# Which side chains suit an antibody against a HicB-like antitoxin?

A phenylalanine on a helix is the landmark of this site on the target, a HicB-like antitoxin domain-containing protein. Acidic residues lie along the same helix, with strands and loops beside it.

Target sequence: MRQYKIIVEKHPDGYVAYPLGLKGIVVGQGDTYDEALSDVKSAIRFHIESFGEDILETEPPILEVFVAETKI

Starting antibody Fv: VH: QVQLVQSGAEVKKPGSSVKVSCKASGGSFIKFYIHWVRQAPGQGLEWIGRITPDSGYTNYNQKFKGRATITADKSTSTAYMELSSLRSEDTAVYYCARSERGDIYARFYWGQGTLVTVSS VL: QIQLTQSPSSLSASVGDRVTITCSASSSVSSIYWYQQKPGKAPKAWIYYASNLESGVPSRFSGSGSGTDYTLTISSLQPEDFATYYCQQKRLVRLTFGGGTKVEIK

The predicted pose of the binder on its target:
Amino acid sequence: MRQYKIIVEKHPDGYVAYPLGLKGIVVGQGDTYDEALSDVKSAIRFHIESFGEDILETEPPILEVFVAETKI
Amino acid sequence: QVQLVQSGAEVKKPGSSVKVSCKASGGSFIKFYIHWVRQAPGQGLEWIGRITPDSGYTNYNQKFKGRATITADKSTSTAYMELSSLRSEDTAVYYCARSERGDIYARFYWGQGTLVTVSS
Amino acid sequence: QIQLTQSPSSLSASVGDRVTITCSASSSVSSIYWYQQKPGKAPKAWIYYASNLESGVPSRFSGSGSGTDYTLTISSLQPEDFATYYCQQKRLVRLTFGGGTKVEIK
Repeated sequence: MRQYKIIVEKHPDGYVAYPLGLKGIVVGQGDTYDEALSDVKSAIRFHIESFGEDILETEPPILEVFVAETKI
Repeated sequence: QVQLVQSGAEVKKPGSSVKVSCKASGGSFIKFYIHWVRQAPGQGLEWIGRITPDSGYTNYNQKFKGRATITADKSTSTAYMELSSLRSEDTAVYYCARSERGDIYARFYWGQGTLVTVSS
Repeated sequence: QIQLTQSPSSLSASVGDRVTITCSASSSVSSIYWYQQKPGKAPKAWIYYASNLESGVPSRFSGSGSGTDYTLTISSLQPEDFATYYCQQKRLVRLTFGGGTKVEIK
């Protein structure tokens, strides 16, 4: 069972979720954080079932992700 | 190749309810969103809402919130849309449509439509 | 809520004409999807993600655009192309359709 780093973004009109470090076009969405997370988890599962695990053959693993804010 | 087959035309009186079915054949529907869209005579397409059959989550156009109820039965691969408190302006062809989940190239593949006529 | 404005709402053209239909979004979208609908029939997927033709769509059809402005073009109109064409956006959970463009043969 592989672990995936997931970004969940809150937008004015809903939530979008996507995995980091995967090649391909896997996105989840929902009206809540939990809905979007659930959606992306099952989308990854169905994507692997449809195209195999080669979407997991990506760049070297992402060790950490940081969110920073800066002013220019 | 999953095809969507909808229930037959209905004639309803104002104030009543209608429930339209949408059966998926030729495969599992749990990997799709199932959408409902209507089209009044001579008018454009209006999105009502969707269901994610795998999770049971539903999402509605605000216009229909409180009147539309979308459900799915995984065992029969059938989605339903129920519209209550019908008015004459609800006369339309009601379509179900499927789209692949998590794919930016996903587009709608439509059922044949169900005419609902609301007349006094 | 993202509104899609299609232009023109209807047009008449002759066989062989070049036809261009526009779809303008009220704010930037990732892409646009096009559907063809003939009278009495369900819409059919036609062009997806702005420029990709659905299987079986003739090569005289093309799509282009980005941001807020998208087009569907028929390079040489044929009799079987008369239909209503709808654009659609799917920014998030909620989606919208354009008002449609009815294409008629003179």

HC and LC mark the antibody's heavy and light chains, each numbered sequentially. Every structure and binding effect described here is computed rather than measured. Each design is compared with the parent sequence, the best one up to that point.

## 1. HC K31I

HC Lys31, in CDR-H1, rests against target Phe46. Would K31I disrupt binding?

Result: No, predicted binding looks undisturbed. HC Ile31 makes no lasting contact, which suggests that the lysine's contribution is small or replaceable. The parent sequence is kept.

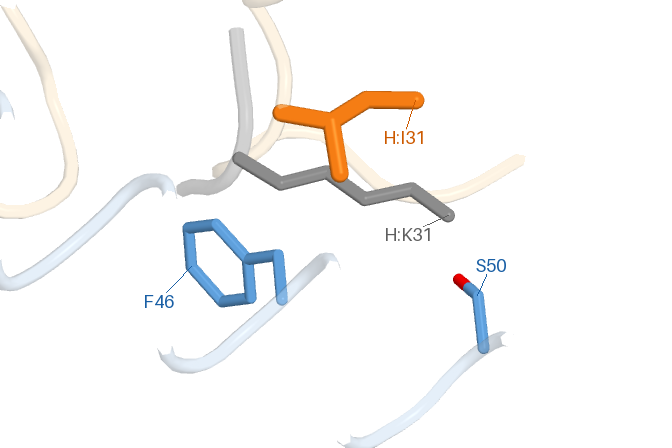
HC K31I near target Phe46 and Ser50, with the old side chain gray, the new one orange and target residues blue. Dashes in these pictures mark polar contacts in a single prediction; the text follows the consensus of the predictions, so the two can differ.

## 2. HC K31M and LC V93L

HC Lys31 touches target Phe46, while LC Val93, in CDR-L3, lies against target Gln29 and Gly30. Does K31M with V93L make a stronger or weaker binder?

Result: Weaker, by prediction, so neither change is kept. HC Met31 still meets Phe46, but LC Leu93 loses Gly30. Valine may fit this strand better, though the two changes cannot be separated.

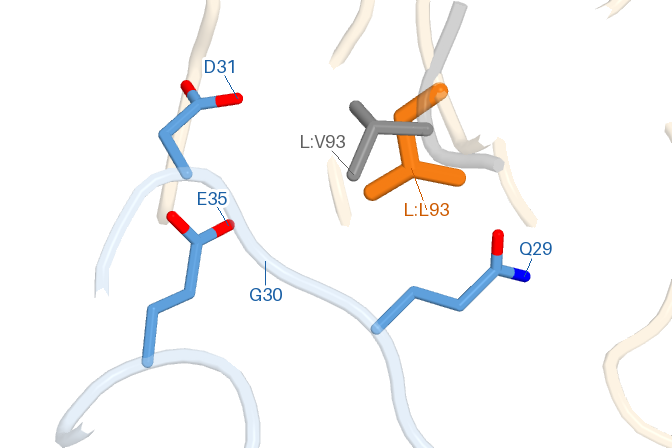
LC V93L with target Gln29, Gly30, Asp31 and Glu35.

## 3. HC I104T and LC R94P

HC Ile104, in CDR-H3, touches target Ile25, and LC Arg94, in CDR-L3, forms a salt bridge with target Asp31. How do I104T and R94P change binding?

Result: They sharply erode predicted binding and are dropped. The antibody cannot be placed reliably, so its new contacts are unknown. Proline cannot form the salt bridge and threonine is less hydrophobic than isoleucine, and either could matter.

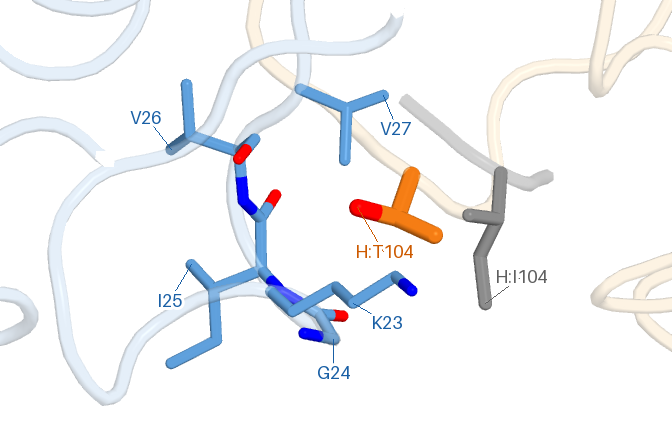
HC I104T beside target residues Lys23 through Val27.

## 4. LC L92N and R94N

In CDR-L3, LC Leu92 covers target His11, Asp13, Gly14 and Val16, while LC Arg94 pairs with target Asp31. Would L92N and R94N disrupt binding?

Result: Yes, binding is predicted to weaken, and the parent sequence stays. The modelled complex is uncertain, but losing both a hydrophobic side chain and a positive charge is a plausible cause.

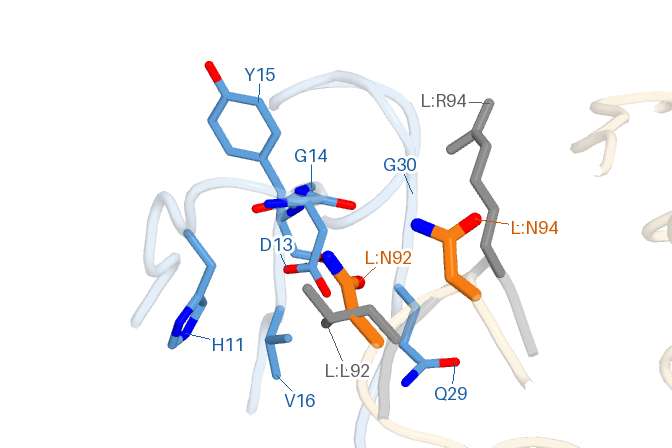
LC L92N and R94N with target His11, Asp13, Val16 and Gln29.

## 5. HC D54L and D103R

HC Asp54, in CDR-H2, only grazes target Ser42, Arg45 and Phe46, and HC Asp103, in CDR-H3, brushes target Ile25. Is the design with D54L and D103R a stronger or weaker binder?

Result: Much stronger in the prediction, and it becomes the parent sequence. HC Leu54 settles against Phe46, while HC Arg103 lightly touches target Ile25 and Val27. Hydrogen bonds also appear from HC Arg101 to the backbone of target Asp39, and from LC Lys90 to target Gln29. Covering the aromatic ring may help, as may shedding negative charge near an acidic target.

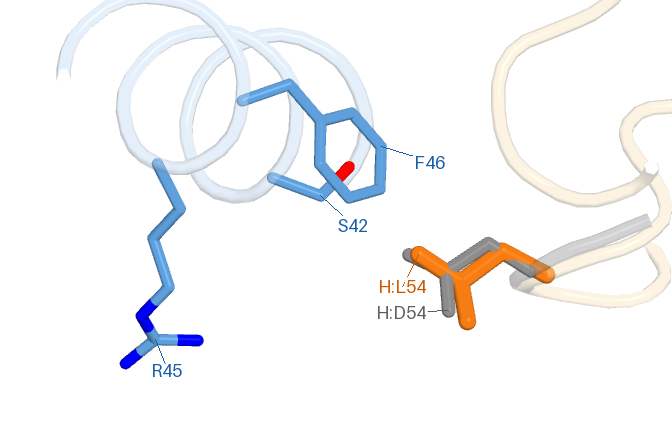
HC D54L with target Ser42, Arg45 and Phe46.

## 6. HC S55H and G102K

HC Ser55, in CDR-H2, just reaches target Ser38. HC Gly102, in CDR-H3, hydrogen-bonds backbone to backbone with target Val27. What do S55H and G102K do to binding?

Result: They greatly erode computed binding and are discarded. No dependable arrangement emerges. A lysine may crowd the close backbone approach that glycine allows, although the histidine could share the blame.

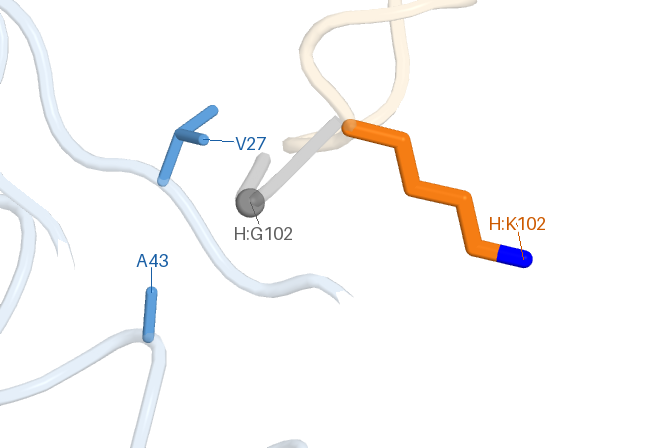
HC G102K, laid onto the parent's pose, with target Val27 and Ala43.

## 7. HC R101P and I104P

In CDR-H3, HC Arg101 forms a salt bridge with target Asp39 and hydrogen-bonds to its backbone and to target Ser42. HC Ile104 now leans on target Val27. Would R101P and I104P disrupt binding?

Result: Yes, predicted binding falls steeply, so the parent sequence stands. HC Pro101 meets target Ser42, Ala43 and Phe46, but HC Pro104 holds no stable contact, and HC Ile30 and Leu54 leave Phe46. Two prolines may constrain the loop unfavorably.

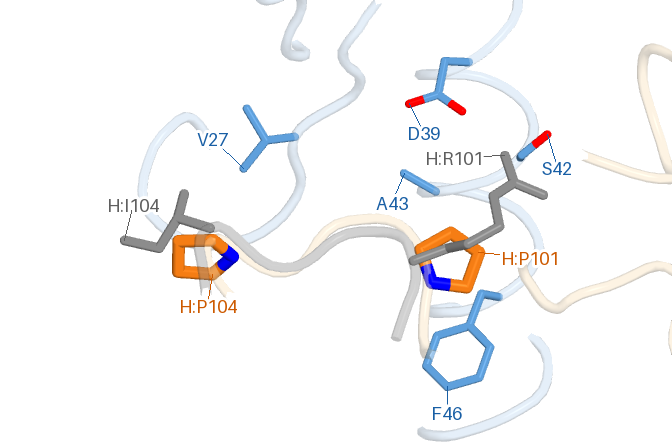
HC R101P and I104P with target Val27, Asp39, Ser42, Ala43 and Phe46.

## 8. HC N59K and LC R94H

HC Asn59, in CDR-H2, hydrogen-bonds to target Asp31 and Glu35, and LC Arg94 pairs with that same aspartate. Do N59K and R94H give a stronger or weaker binder?

Result: Far weaker, as modelled, and neither is retained. The placement is too uncertain to read contacts. Histidine is shorter than arginine and mostly neutral, and lysine, despite its complementary charge, may not reproduce asparagine's hydrogen bonds.

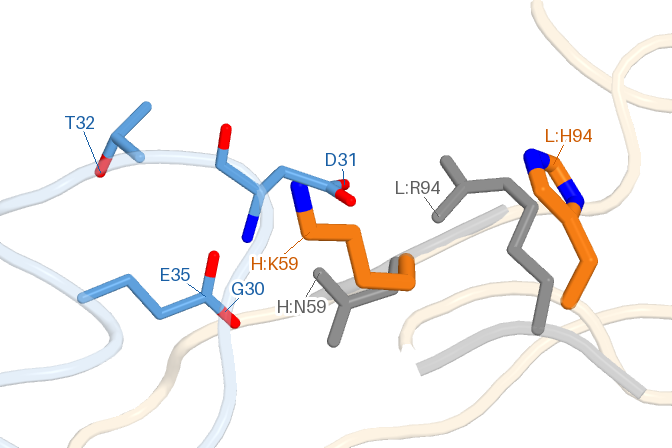
HC N59K and LC R94H, laid onto the parent's pose, near target Asp31 and Glu35.

## 9. HC Y57H and N59D

In CDR-H2, HC Tyr57 lies against target Glu35, while HC Asn59 bonds to target Asp31 and Glu35. How do Y57H and N59D affect binding?

Result: They severely erode predicted binding and are set aside. The antibody shifts, HC His57 finds no steady partner, and HC Asp59 sits near Glu35. Repulsion between those negative charges probably contributes.

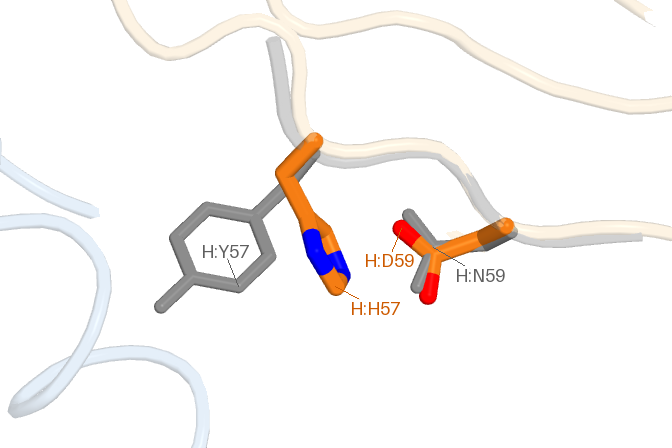
HC N59D and Y57H, with the old binder laid onto the new pose and no target residue near enough to draw.

## 10. HC K31Y and I104P

HC Lys31 contacts target Phe46, and HC Ile104 contacts target Val27. Would K31Y and I104P disrupt binding?

Result: Yes, binding is expected to suffer badly, and the parent sequence remains. HC Tyr31 keeps the Phe46 contact, but HC Pro104 has no consistent hold on the target. Lost packing at Val27 may matter in this setting, though the tyrosine could also be costly.

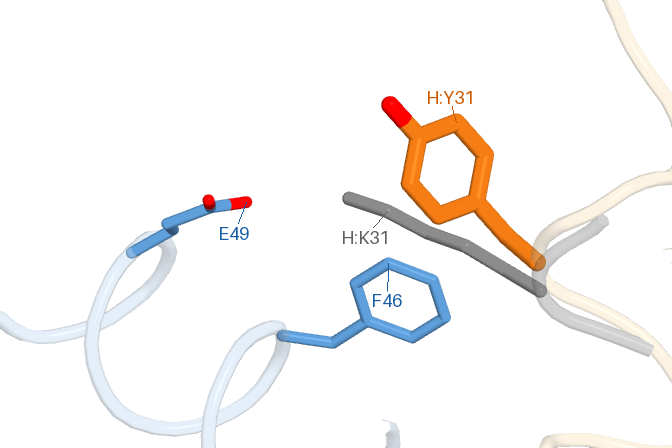
HC K31Y with target Phe46 and Glu49.

## 11. HC R101L

HC Arg101 makes polar contacts with target Asp39 and Ser42, including the salt bridge. Is R101L a stronger or weaker binder than the parent sequence?

Result: Stronger, by prediction, and the change is carried forward. HC Leu101 nestles against target Ser42, Ala43 and Phe46, and LC Leu92 gains contact with target Gln29. Covering this largely nonpolar patch of helix appears to be worth more than the salt bridge. Proline reaches the same patch in design 7, but it also restricts the backbone and comes with another change.

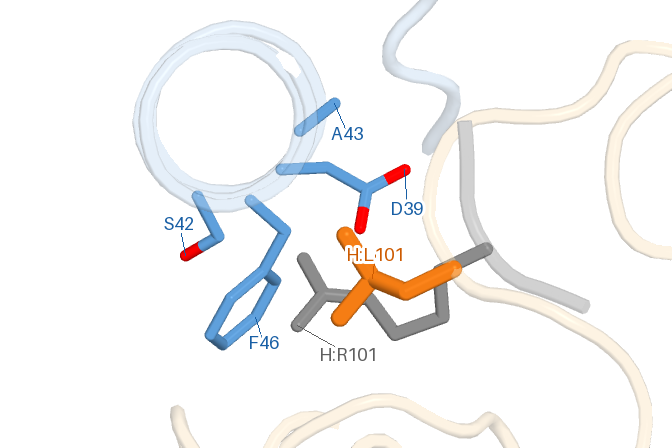
HC R101L with target Asp39, Ser42, Ala43 and Phe46.

## 12. HC L54D and I104P

HC Leu54 rests on target Phe46, and HC Ile104 on target Val27. How does binding respond to I104P together with L54D, which restores the starting aspartate?

Result: The pair boosts predicted binding and enters the parent sequence. HC Asp54 still touches Phe46, and adds a hydrogen bond to target Ser42 and a salt bridge with target Arg45. HC Pro104 now lies against target Ile25 and Val27, unlike in designs 7 and 10. HC Leu101 may let both residues sit differently, but neither change can be credited alone.

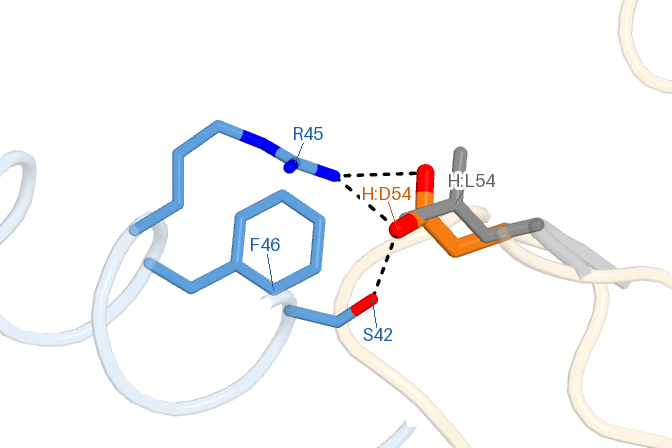
HC L54D with target Ser42, Arg45 and Phe46.

## 13. HC N59H and LC V93N

HC Asn59 bonds to target Asp31 and Glu35, and LC Val93 covers target Gln29 and Gly30. Would N59H and V93N disrupt binding?

Result: Yes, computed binding declines, and both are dropped. HC His59 preserves the hydrogen bonds, but LC Asn93 only skims the target, and LC Lys90 loses its bond to Gln29. This points tentatively to the light-chain change.

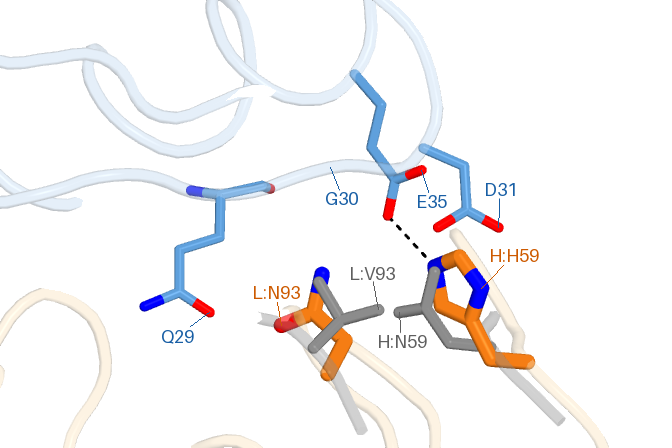
LC V93N and HC N59H with target Gln29, Gly30, Asp31 and Glu35.

## 14. HC I30L and D54E

HC Ile30, in CDR-H1, touches target Phe46, while HC Asp54 engages target Ser42, Arg45 and Phe46. Do I30L and D54E make a stronger or weaker binder?

Result: Neither, as it is predicted to be about on par with the parent sequence, which stays. HC Leu30 scarcely reaches Phe46. HC Glu54 loses the Ser42 bond but retains the salt bridge and ring contact, which may be enough.

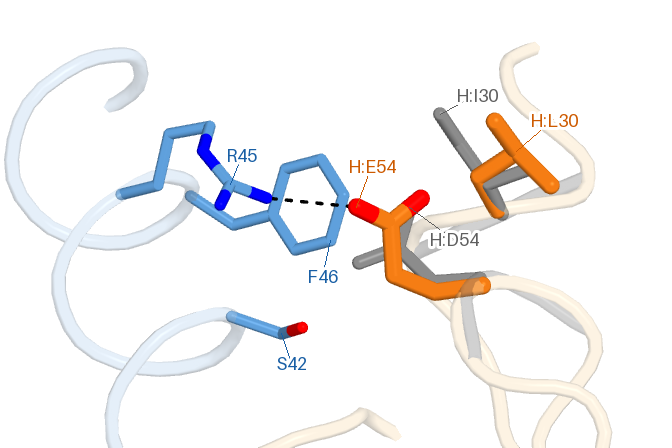
HC D54E and I30L with target Ser42, Arg45 and Phe46.

## 15. HC K31Y and LC R91Y

HC Lys31 rests on target Phe46, and LC Arg91, in CDR-L3, lies against target Asp13 in a salt bridge. What do K31Y and R91Y do to binding?

Result: They erode modelled binding and are not kept. HC Tyr31 retains Phe46 and adds packing and a hydrogen bond with target Glu49. LC Tyr91 touches Asp13 but cannot pair with its charge, a loss that may outweigh the added contacts. However, K31Y is never tested alone.

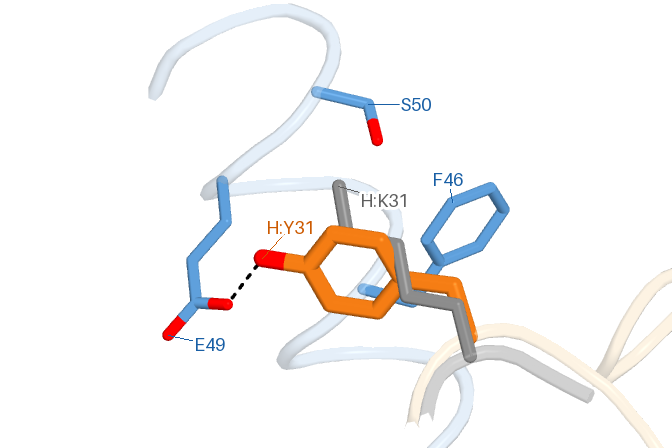
HC K31Y with target Phe46, Glu49 and Ser50.

## 16. HC Y33Q

HC Tyr33, in CDR-H1, presses against target Asp39 and hydrogen-bonds to it. Would Y33Q disrupt binding?

Result: Yes, predicted binding weakens, so tyrosine stays. HC Gln33 keeps the hydrogen bond but loses the packing, suggesting that the broad, rigid ring contributes in its own right.

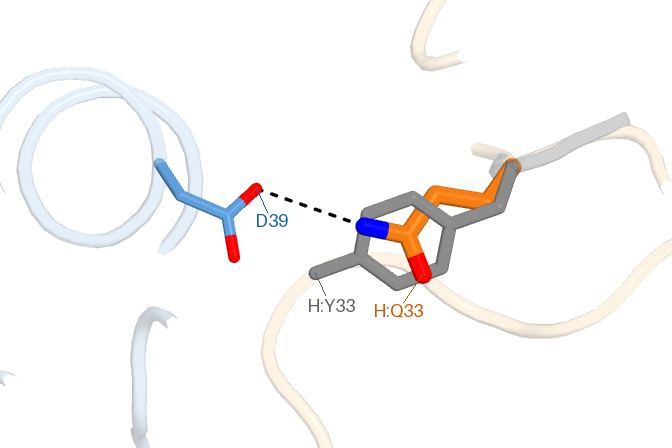
HC Y33Q with target Asp39.

## 17. LC L92Q

LC Leu92 now sits against target Asp13, Gly14 and Gln29. Is L92Q a stronger or weaker binder than the parent sequence?

Result: Weaker, as computed, so leucine stays. LC Gln92 touches target His11, Asp13, Gly14 and Val16 but leaves Gln29, and HC Pro104 loses target Val27. Partly burying a polar amide without a hydrogen-bond partner may be costly.

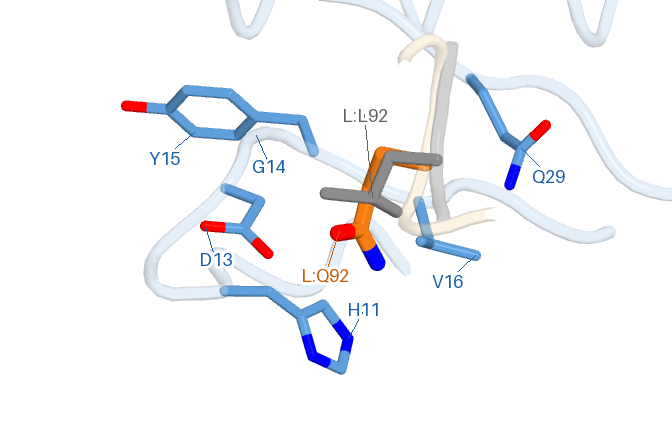
LC L92Q with target His11, Asp13, Gly14, Val16 and Gln29.

## Which design comes out ahead?

Design 12 is the best overall and is predicted to bind far better than the start, with a confidently modelled interface. It carries HC R101L, D103R and I104P, all in CDR-H3, while HC position 54 is back to aspartate.

Final sequence: VH: QVQLVQSGAEVKKPGSSVKVSCKASGGSFIKFYIHWVRQAPGQGLEWIGRITPDSGYTNYNQKFKGRATITADKSTSTAYMELSSLRSEDTAVYYCARSELGRPYARFYWGQGTLVTVSS VL: QIQLTQSPSSLSASVGDRVTITCSASSSVSSIYWYQQKPGKAPKAWIYYASNLESGVPSRFSGSGSGTDYTLTISSLQPEDFATYYCQQKRLVRLTFGGGTKVEIK

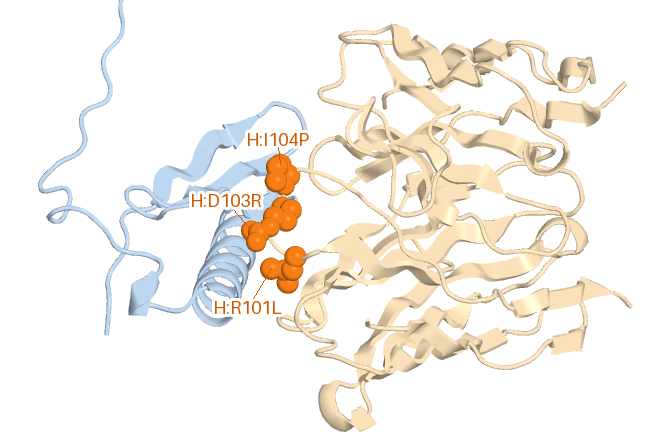
The whole final complex, with the target pale blue, the binder pale orange and side chains that differ from the start as orange spheres.

## What does this target want from a binder?

Along the helix, the predictions favor hydrophobic packing bordered by polar partners. HC Leu101 covers target Ser42, Ala43 and Phe46, and the ring of HC Tyr33 meets target Asp39. With that leucine present, either aspartate or glutamate at HC position 54 suits target Arg45. HC positions 30 and 31 flank Phe46 and tolerate some variation.

At target Ile25 and Val27, the favored design uses backbone contacts: HC Gly102 bonds to the backbone of Val27, and HC Arg103 to that of Ile25. HC Pro104 adds packing, but succeeds only alongside HC Leu101 and Asp54 among the designs tried.

Across the strands and neighboring loops, the predictions favor nonpolar LC Leu92 and Val93, with positive LC Arg91 and Arg94 facing target Asp13 and Asp31. Neutral HC Asn59 bonds to target Asp31 and Glu35, and LC Lys90 to target Gln29.

Single changes argue against glutamine at HC position 33 or LC position 92, and for leucine over arginine at HC position 101. Paired changes suggest, less firmly, avoiding negative charge at HC position 59, bulk at HC position 102, and the loss of either CDR-L3 arginine.